Researcher: The target is a PAAR repeat-containing protein from Pseudomonas, or possibly one domain of it: MNATHFSPYTNEMTPDLLNQLNKSPFTEQQLSNFNERALQLVKDQQAYCNAHPPIAIYRIAAEGSQTRNGGVIKKSASGLEFRLADGSQVRAAHKGDYVEYADGTQAPIVTGSGEDNGHLALVGSYLSNGDQIINTPQDSSIFIERQGVPLAEDFLPSMK

The starting binder is a nanobody of 122 residues: EVQLLESGGGLVQPGGSLRLSCAASGFLFSSFLMSWVRQAPGKGPEWVSGISMSGGTPYYADSVKGRFTISRDNSKNTLYLQMNSLRAEDTAVYYCAKHPEVGGLYVRGDWRGQGTLVTVSS

Structure prediction before any mutation:
């Protein structure tokens, strides 16, 4: 295992995370000073979240993410960076990036968030060899699957 | 970590112009609806303008329509606000803002940056 980062985050939806996903980012005082258009946007988003509760999450994989069979994402050229709790930075991974194994062999990531979502590699993405990404070092960016709102067909598609 | 860094504020006379910029990092910028929000001294935040993920559809508060133009450059992770025909009532701290979740993508962190001060005075 050649992991260079601690990668504790999985697709488990903990009660604390669920509570955070349902929490409004605005205080009542802030809302009272928003104009009618801004208030309508906030209300529409809250109604959407209330009607469609979270049922699953999928975190963005990054440099330091590990796979089930001991691979690690060593490097990505993506323009999206995450700052970790220890102050270090890692780049998000993309579909097509390589996972490296201890013996020096590599396999590319073949599923991800899909075309409309930037072809990001995710916790749960498959590699060409059938291996699967299981964790990530970043805690900031999460795709949410909501009840009654299907994900795109190319979001983590089934492997045959 | 999400970062939103506003710049371009300053002192300007009524009728003048300013262009604000917001440099974004730590999230997939192109996947979020972005907004400008302002806060005048002693008042709460007021939504000013928003723009679709692609940059193709702008939205404006009535108070700024025709004077302000929002735009974005997704290749540079940057949001802009061109402010023309400025008035004293436009004096405020202007914040770049993201919605915490758009299209299923949720990003933790503050919804706004630290702001840039615009003062419109003779």
């Amino acid at each position: 295992m050649n992991a260079t980062h601690f990668s504790p985050y999985t697709n488990e939806m903990t009660p604390d995370l669920l509570n955070q996903l349902n929490k409004s980012p605005f205080t009542e005082q802030q809302l009272s000073n928003f104009n009618e258009r801004a208030l309508q946007l906030v209300k529409d988003q809250q109604a959407y979240c209330n009607a469609h509760p979270p049922i699953a999450i999928y975190r963005i994989a990054a440099e330091g993410s590990q796979t089930r069979n001991g691979g690690v994402i060593k490097k990505s050229a993506s323009g999206l960076e995450f700052r970790l709790a220890d102050g270090s930075q890692v780049r998000a991974a993309h579909k097509g990036d390589y996972v490296e194994y201890a013996d020096g062999t590599q396999a590319p990531i073949v599923t991800g968030s899909g075309e409309d979502n930037g072809h990001l590699a995710l916790v749960g993405s498959y590699l060409s060899n059938g291996d699967q990404i299981i964790n990530t070092p970043q805690d900031s960016s999460i795709f949410i699957e909501r009840q009654g709102v299907p994900l795109a067909e190319d979001f983590l598609p089934s492997m045959k | 970590e999400v970062q939103l860094l506003e710049s371009g504020g300053g002192l300007v006379q009524p009728g003048g112009s300013l262009r604000l910029s917001c440099a974004a990092s730590g999230f997939l910028f192109s996947s979020f609806l972005m907004s400008w929000v302002r806060q005048a001294p002693g008042k709460g935040p007021e939504w000013v303008s928003g723009i679709s993920m692609s940059g193709g559809t702008p939205y404006y508060a009535d108070s700024v329509k025709g004077r302000f133009t929002i735009s974005r450059d997704n290749s540079k992770n940057t949001l802009y606000l061109q402010m023309n025909s400025l008035r004293a009532e436009d004096t405020a701290v202007y914040y770049c803002a993201k919605h915490p979740e758009v299209g299923g993508l949720y990003v933790r962190g503050d919804w706004r940056g630290q702001g840039t001060l615009v003062t419109v005075s003779s």

Where do they meet?

Modeller: With each chain numbered sequentially, not by an antibody scheme, the binder's CDR3 runs alongside a target strand. Its G104, Y106 and R108 form backbone hydrogen bonds with the target's I144, I142 and S140. Binder framework residues P45 and W47 lie against a partly helical stretch of the target, from Q30 to A38. All structures and binding outcomes here are computer predictions, not measurements.

Researcher: Does E101W in the binder improve binding, or is it a liability?

Modeller: It's a predicted liability. In the starting design, this CDR3 glutamate forms a salt bridge with the target's R146. Tryptophan removes the charge and adds bulk, either of which could hurt, but the variant has no reliable pose to tell them apart.

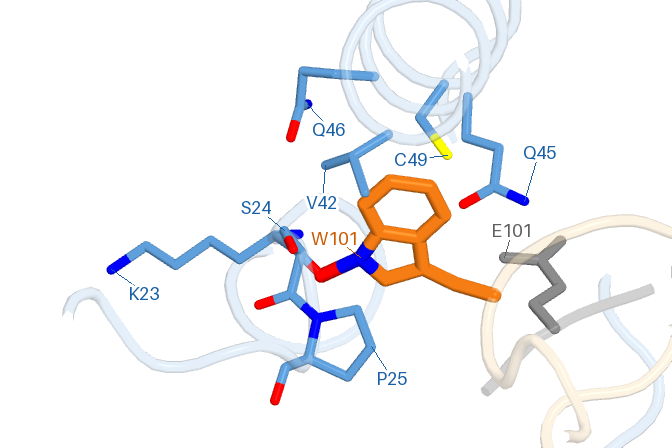
E101W near target residues P25, V42, Q45 and C49, with the old side chain gray, the new one orange and the target's residues blue. Throughout, dashed lines are the polar contacts of just the one model drawn; a bond that most other predictions lack is treated as absent in the text.

Researcher: Which direction does affinity move with R108L+W111Y?

Modeller: Downward, in the prediction. Binder R108 makes a salt bridge with target D139 and a hydrogen bond to Q20, while binder W111 rests against target F26. Leucine cannot supply those polar interactions, and tyrosine offers a smaller ring. The new contacts are uncertain, and this pair alone cannot apportion the loss.

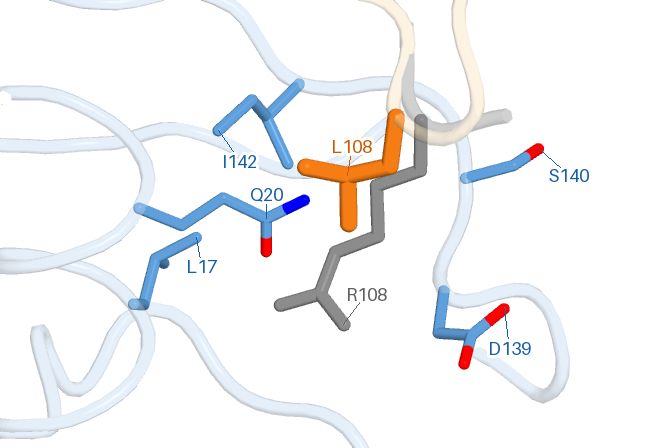
R108L with target residues L17, Q20, D139, S140 and I142.

Researcher: Will the target be bound less tightly after Y106H?

Modeller: Yes, less tightly, as modelled. The CDR3 tyrosine lies against the target's L21 and I144. Histidine is smaller and more polar, so it probably covers that hydrophobic patch less well, though its placement is unresolved.

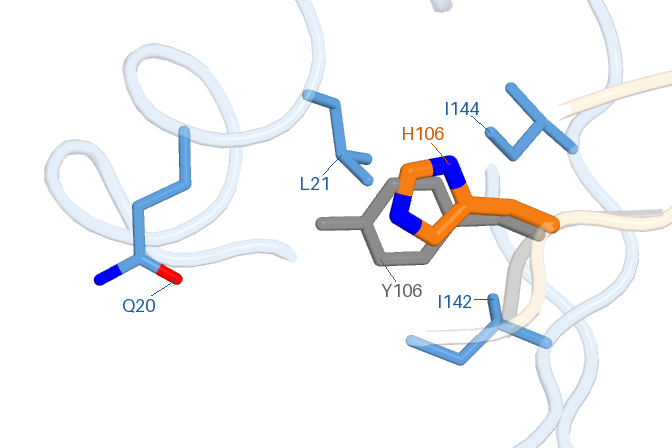
Y106H with target residues Q20, L21, I142 and I144.

Researcher: Assess whether R108L alone is likely to gain or lose affinity.

Modeller: It is predicted to lose affinity, so this substitution is costly even without W111Y. No dependable pose emerges, but leucine's side chain can bond with neither D139 nor Q20 of the target. Those interactions seem to outweigh any repulsion between the arginine and the target's nearby R59.

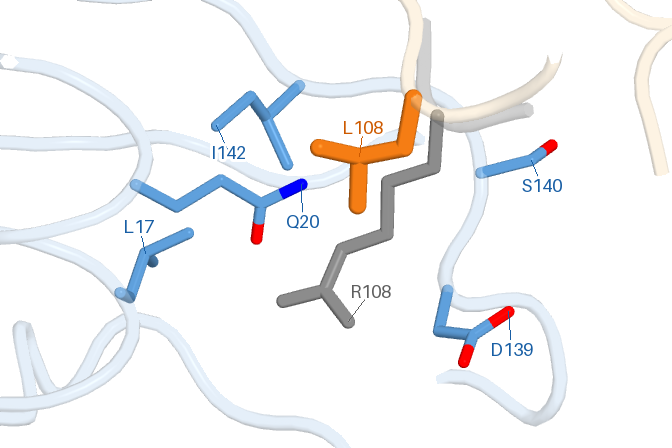
R108L alone, with target residues L17, Q20, D139, S140 and I142.

Researcher: Is R108Y an improvement or a liability?

Modeller: A liability for predicted binding. Tyrosine can donate a hydrogen bond, but it lacks arginine's positive charge to pair with target D139. Its own contacts cannot be assigned, yet the result suggests that size and a polar tip are not enough here.

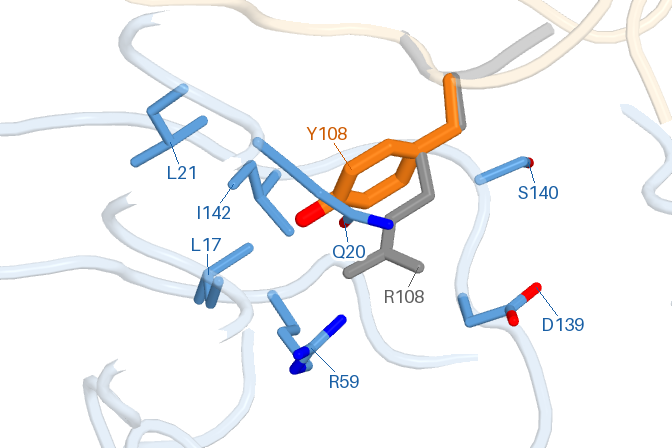
R108Y with target residues including Q20, L21, R59 and D139.

Researcher: Which way does affinity go with F27R+E101A?

Modeller: Computed affinity goes down. Binder F27, in CDR1, only grazes target L80, whereas binder E101 pairs with target R146. Alanine, like tryptophan, removes that negative charge, which is a plausible shared cause. But the variant cannot be placed with confidence, and F27R may contribute.

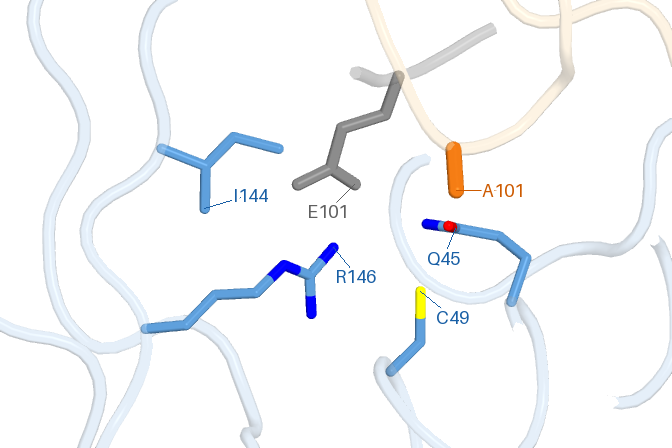
E101A laid onto the earlier design's pose, with target residues Q45, C49, I144 and R146.

Researcher: Is the target held less tightly after G103P+R108L?

Modeller: Yes, the prediction is weaker binding, and the starting design remains the running best. Binder G103 has no lasting target contact, but proline could restrict CDR3 just before it pairs with the strand. With no trustworthy pose, and R108L already unfavorable alone, proline's own effect is unknown.

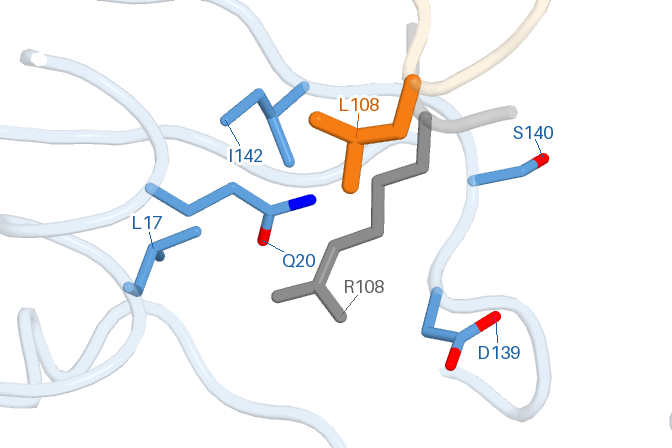
R108L in the G103P+R108L variant, with target residues L17, Q20, D139, S140 and I142.

Researcher: Is S31N+P58T+H99F+L105Q likely to gain or lose affinity?

Modeller: It is predicted to gain a great deal, and becomes the running best with all four substitutions carried forward. Binder S31, P58 and H99 have no consistent target contacts beforehand. Now N31 in CDR1 hydrogen-bonds to target N117, and F99 in CDR3 nestles against the target's F26, L41 and V42. Binder Q105 keeps leucine's contact with target F143 and adds a hydrogen bond to S141, while T58 in CDR2 stays unengaged.

Elsewhere, binder G26 gains a backbone hydrogen bond with target E81 and binder W111 reaches target Q30, while binder W47 loses its backbone hydrogen bond to target N35. An aromatic ring on a hydrophobic patch and an amide long enough to reach a polar partner are both plausible gains, but neither is isolated.

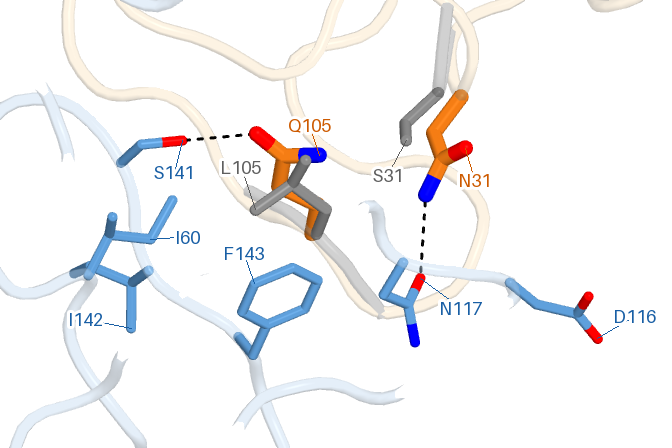
L105Q and S31N with target residues including N117, S141 and F143.

Researcher: Does L28N+R108V help binding or hinder it?

Modeller: It hinders predicted binding severely. In the running best, CDR1's L28 leans on target N117, and binder R108 engages target Q20 and D139. Asparagine makes the first position polar, and valine leaves the second short and uncharged. The new pose is uncertain, so either could matter, though the loss fits the other arginine replacements.

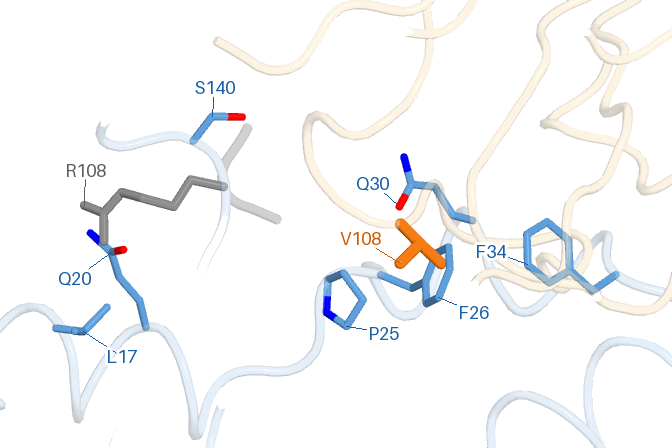
R108V laid onto the earlier design's pose, with target residues including L17, Q20 and S140.

Researcher: Where does affinity move with P100H+E101R+G103K+Q105R?

Modeller: Sharply downward, by prediction. In the running best, binder P100 touches target P25, binder E101 pairs with target R146, binder G103 skims target N117, and binder Q105 meets target S141 and F143. The variant loads CDR3 with positive charge, including a reversal opposite that target arginine. Repulsion and crowding are reasonable guesses, with no reliable structure to confirm them.

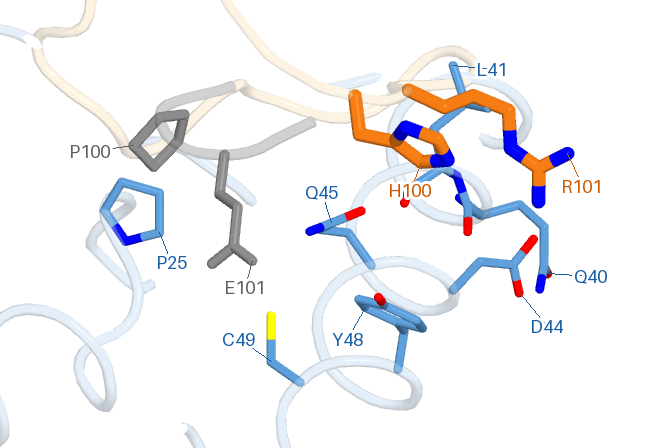
E101R and P100H laid onto the earlier design's pose, with target residues including P25, L41, D44 and Q45.

Researcher: Will the target be bound less tightly after F27L?

Modeller: No, more tightly, according to the prediction, so F27L joins the running best. Phenylalanine brushes the target's L80 and S141, and leucine brushes only L80, so the local contacts don't explain the gain.

The smaller side chain may let neighboring loops settle differently. Binder W47 and P100 gain contact with target L41, and binder F99 with target F34. Meanwhile, binder G26 loses its bond to target E81, binder P100 leaves target P25, and binder E101 loses its salt bridge to target R146. That bridge therefore seems dispensable in some settings.

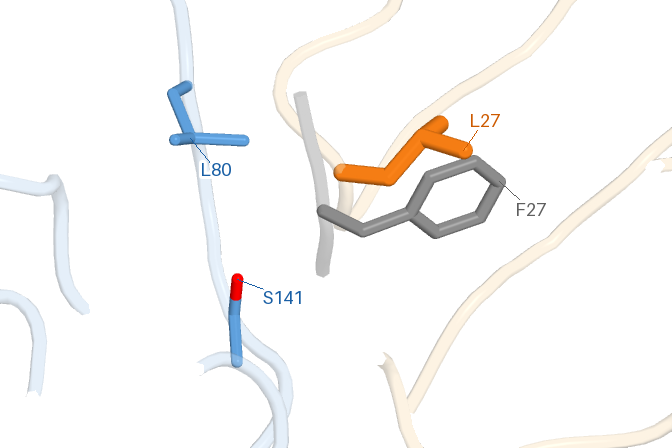
F27L with target residues L80 and S141.

Researcher: Assess whether N31K+Q105L+R108F+W111Y is likely to gain or lose affinity.

Modeller: It is expected to lose heavily, despite many modelled contacts. Binder K31 keeps the hydrogen bond to target N117, and binder L105 sits against target F143, which glutamine only skims in the running best. Binder Y111 retains target F26 and trades F34 for contact and a hydrogen bond with Q30. Binder F108 keeps the backbone bond to target S140 and spreads across L17, Q20, D139 and I142.

However, phenylalanine forfeits arginine's salt bridge and hydrogen bond to target D139. Binder W47 and P100 also leave target L41, although the binder's E101 regains its salt bridge. Covering an aspartate without balancing its charge may be costly, but the four substitutions cannot be separated.

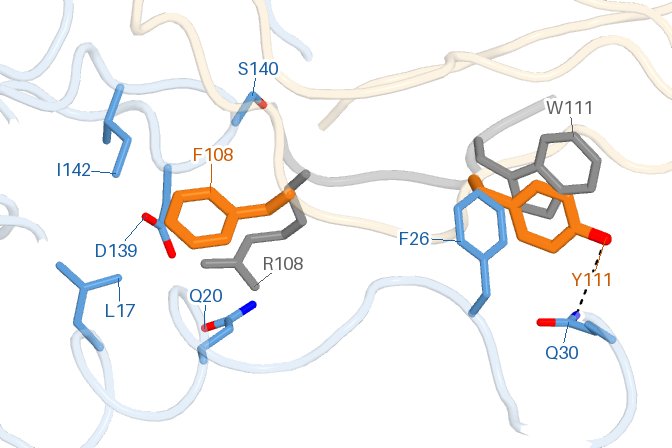
R108F and W111Y with target residues including Q20, F26, Q30 and D139.

Researcher: Does V102S+Q105L improve binding, or is it a liability?

Modeller: It improves predicted binding, and both substitutions enter the running best. Binder V102 has only a glancing contact with target Y48, and serine has no regular partner. At binder position 105, glutamine's faint contacts along the strand give way to leucine lying against target I142 and F143. Binder L28 also gains target G118 and binder E101 gains target I144, while binder P100 returns from target L41 to P25. Binder F99 loses target F34, and binder E1 loses a backbone hydrogen bond to target S140.

Leucine plausibly suits the hydrophobic strand, and serine may suit an exposed position, but the credit is unresolved. The result does caution against assuming that L105Q helps in the earlier combination.

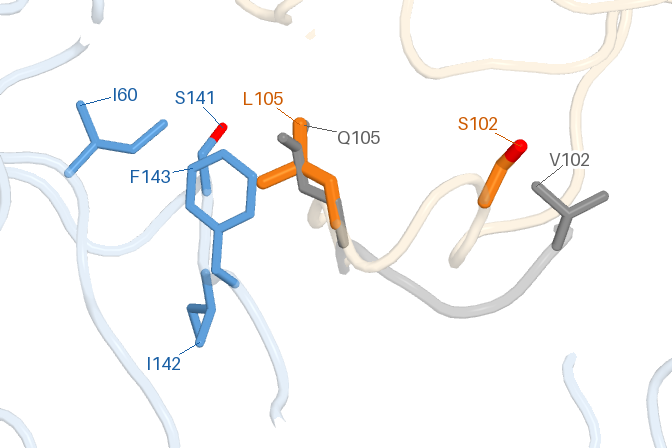
Q105L and V102S with target residues I60, S141, I142 and F143.

Researcher: Which direction does affinity take with F99H+P100Q+R108L+W111Y?

Modeller: Steeply downward, as computed. Binder F99 covers the target's F26, L41 and V42, binder P100 meets target P25, and binder W111 contacts target F26 and F34. Their replacements probably fit this nonpolar surface less well, and R108L again removes the charge facing target D139. The resulting arrangement is too uncertain to describe.

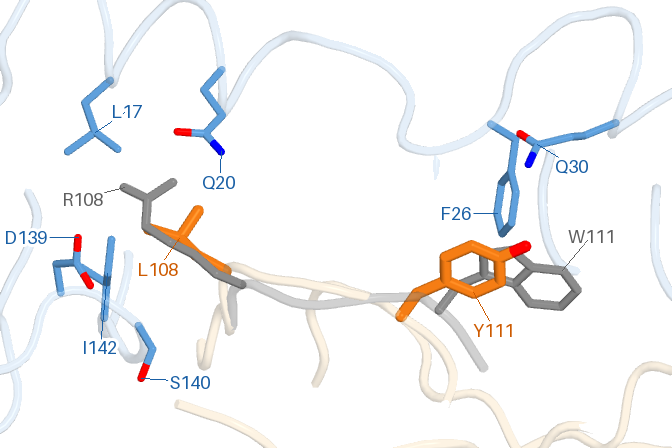
R108L and W111Y with target residues including Q20, F26, Q30 and D139.

Researcher: Is the target bound less tightly after L28Y+G104F?

Modeller: Yes, far less tightly in the prediction. Binder Y28 touches target N117 and G118 as leucine does. Binder F104 preserves glycine's backbone bond to target I144 and adds contacts with V149, P150 and L151. Yet the binder loses N31's hydrogen bond to target N117, E101's backbone bond to target Q45, and L105's contact with target I142. The added bulk may displace these neighbors, though either ring could be responsible.

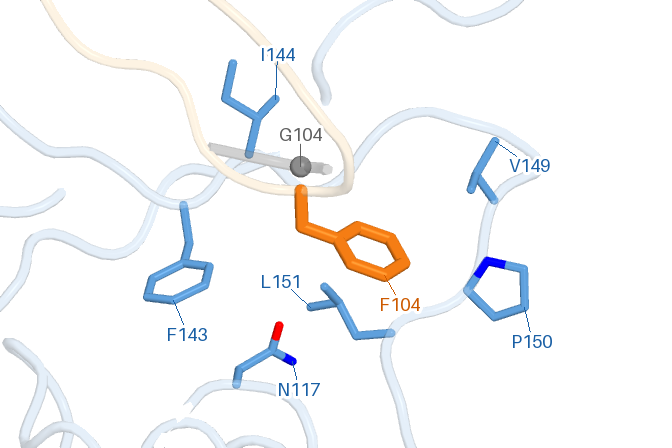
G104F with target residues N117, F143, I144, V149, P150 and L151.

Researcher: Which design is best overall?

Modeller: The one carrying F27L+S31N+P58T+H99F+V102S, with position 105 back at its original leucine. It is predicted to bind far better than the start, and its interface is modelled with confidence.

Its sequence is: EVQLLESGGGLVQPGGSLRLSCAASGLLFSNFLMSWVRQAPGKGPEWVSGISMSGGTTYYADSVKGRFTISRDNSKNTLYLQMNSLRAEDTAVYYCAKFPESGGLYVRGDWRGQGTLVTVSS

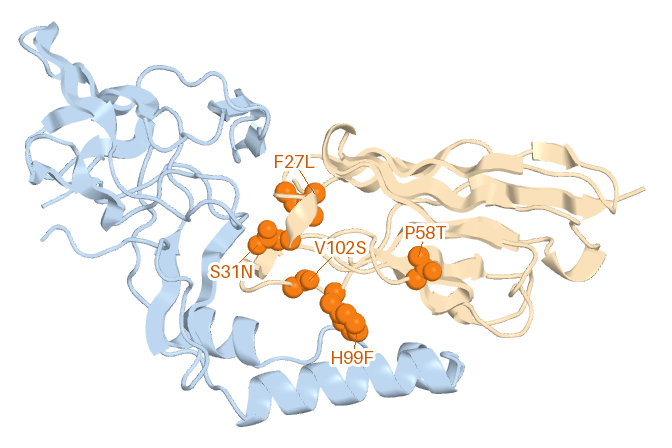
The whole final complex, with the target pale blue, the binder pale orange and the side chains that differ from the start as orange spheres.

Researcher: What does this target want from a binder?

Modeller: The predictions favor a CDR3 that pairs its backbone with target S140, I142 and I144, carrying glycine at 104, leucine at 105, tyrosine at 106 and arginine at 108. That arginine, facing target D139 and Q20, has the strongest support, since every variant replacing it fares worse. Glutamate is preferred at binder position 101, near target Q45 and R146, even though its salt bridge comes and goes.

They also favor hydrophobic F99, P100 and W111 on the binder against the target's P25, F26, F34, L41 and V42, and L28 and N31 in CDR1 beside target N117, though these preferences rest on combined substitutions. At binder position 27, leucine is favored over phenylalanine on its own.

They argue against uncharged side chains at 108, histidine at 106, a cluster of positive charges from 101 to 105, and bulky rings at 28 and 104 together. Extra contacts are not predicted to pay when they come at the expense of the arginine's pairing with target D139.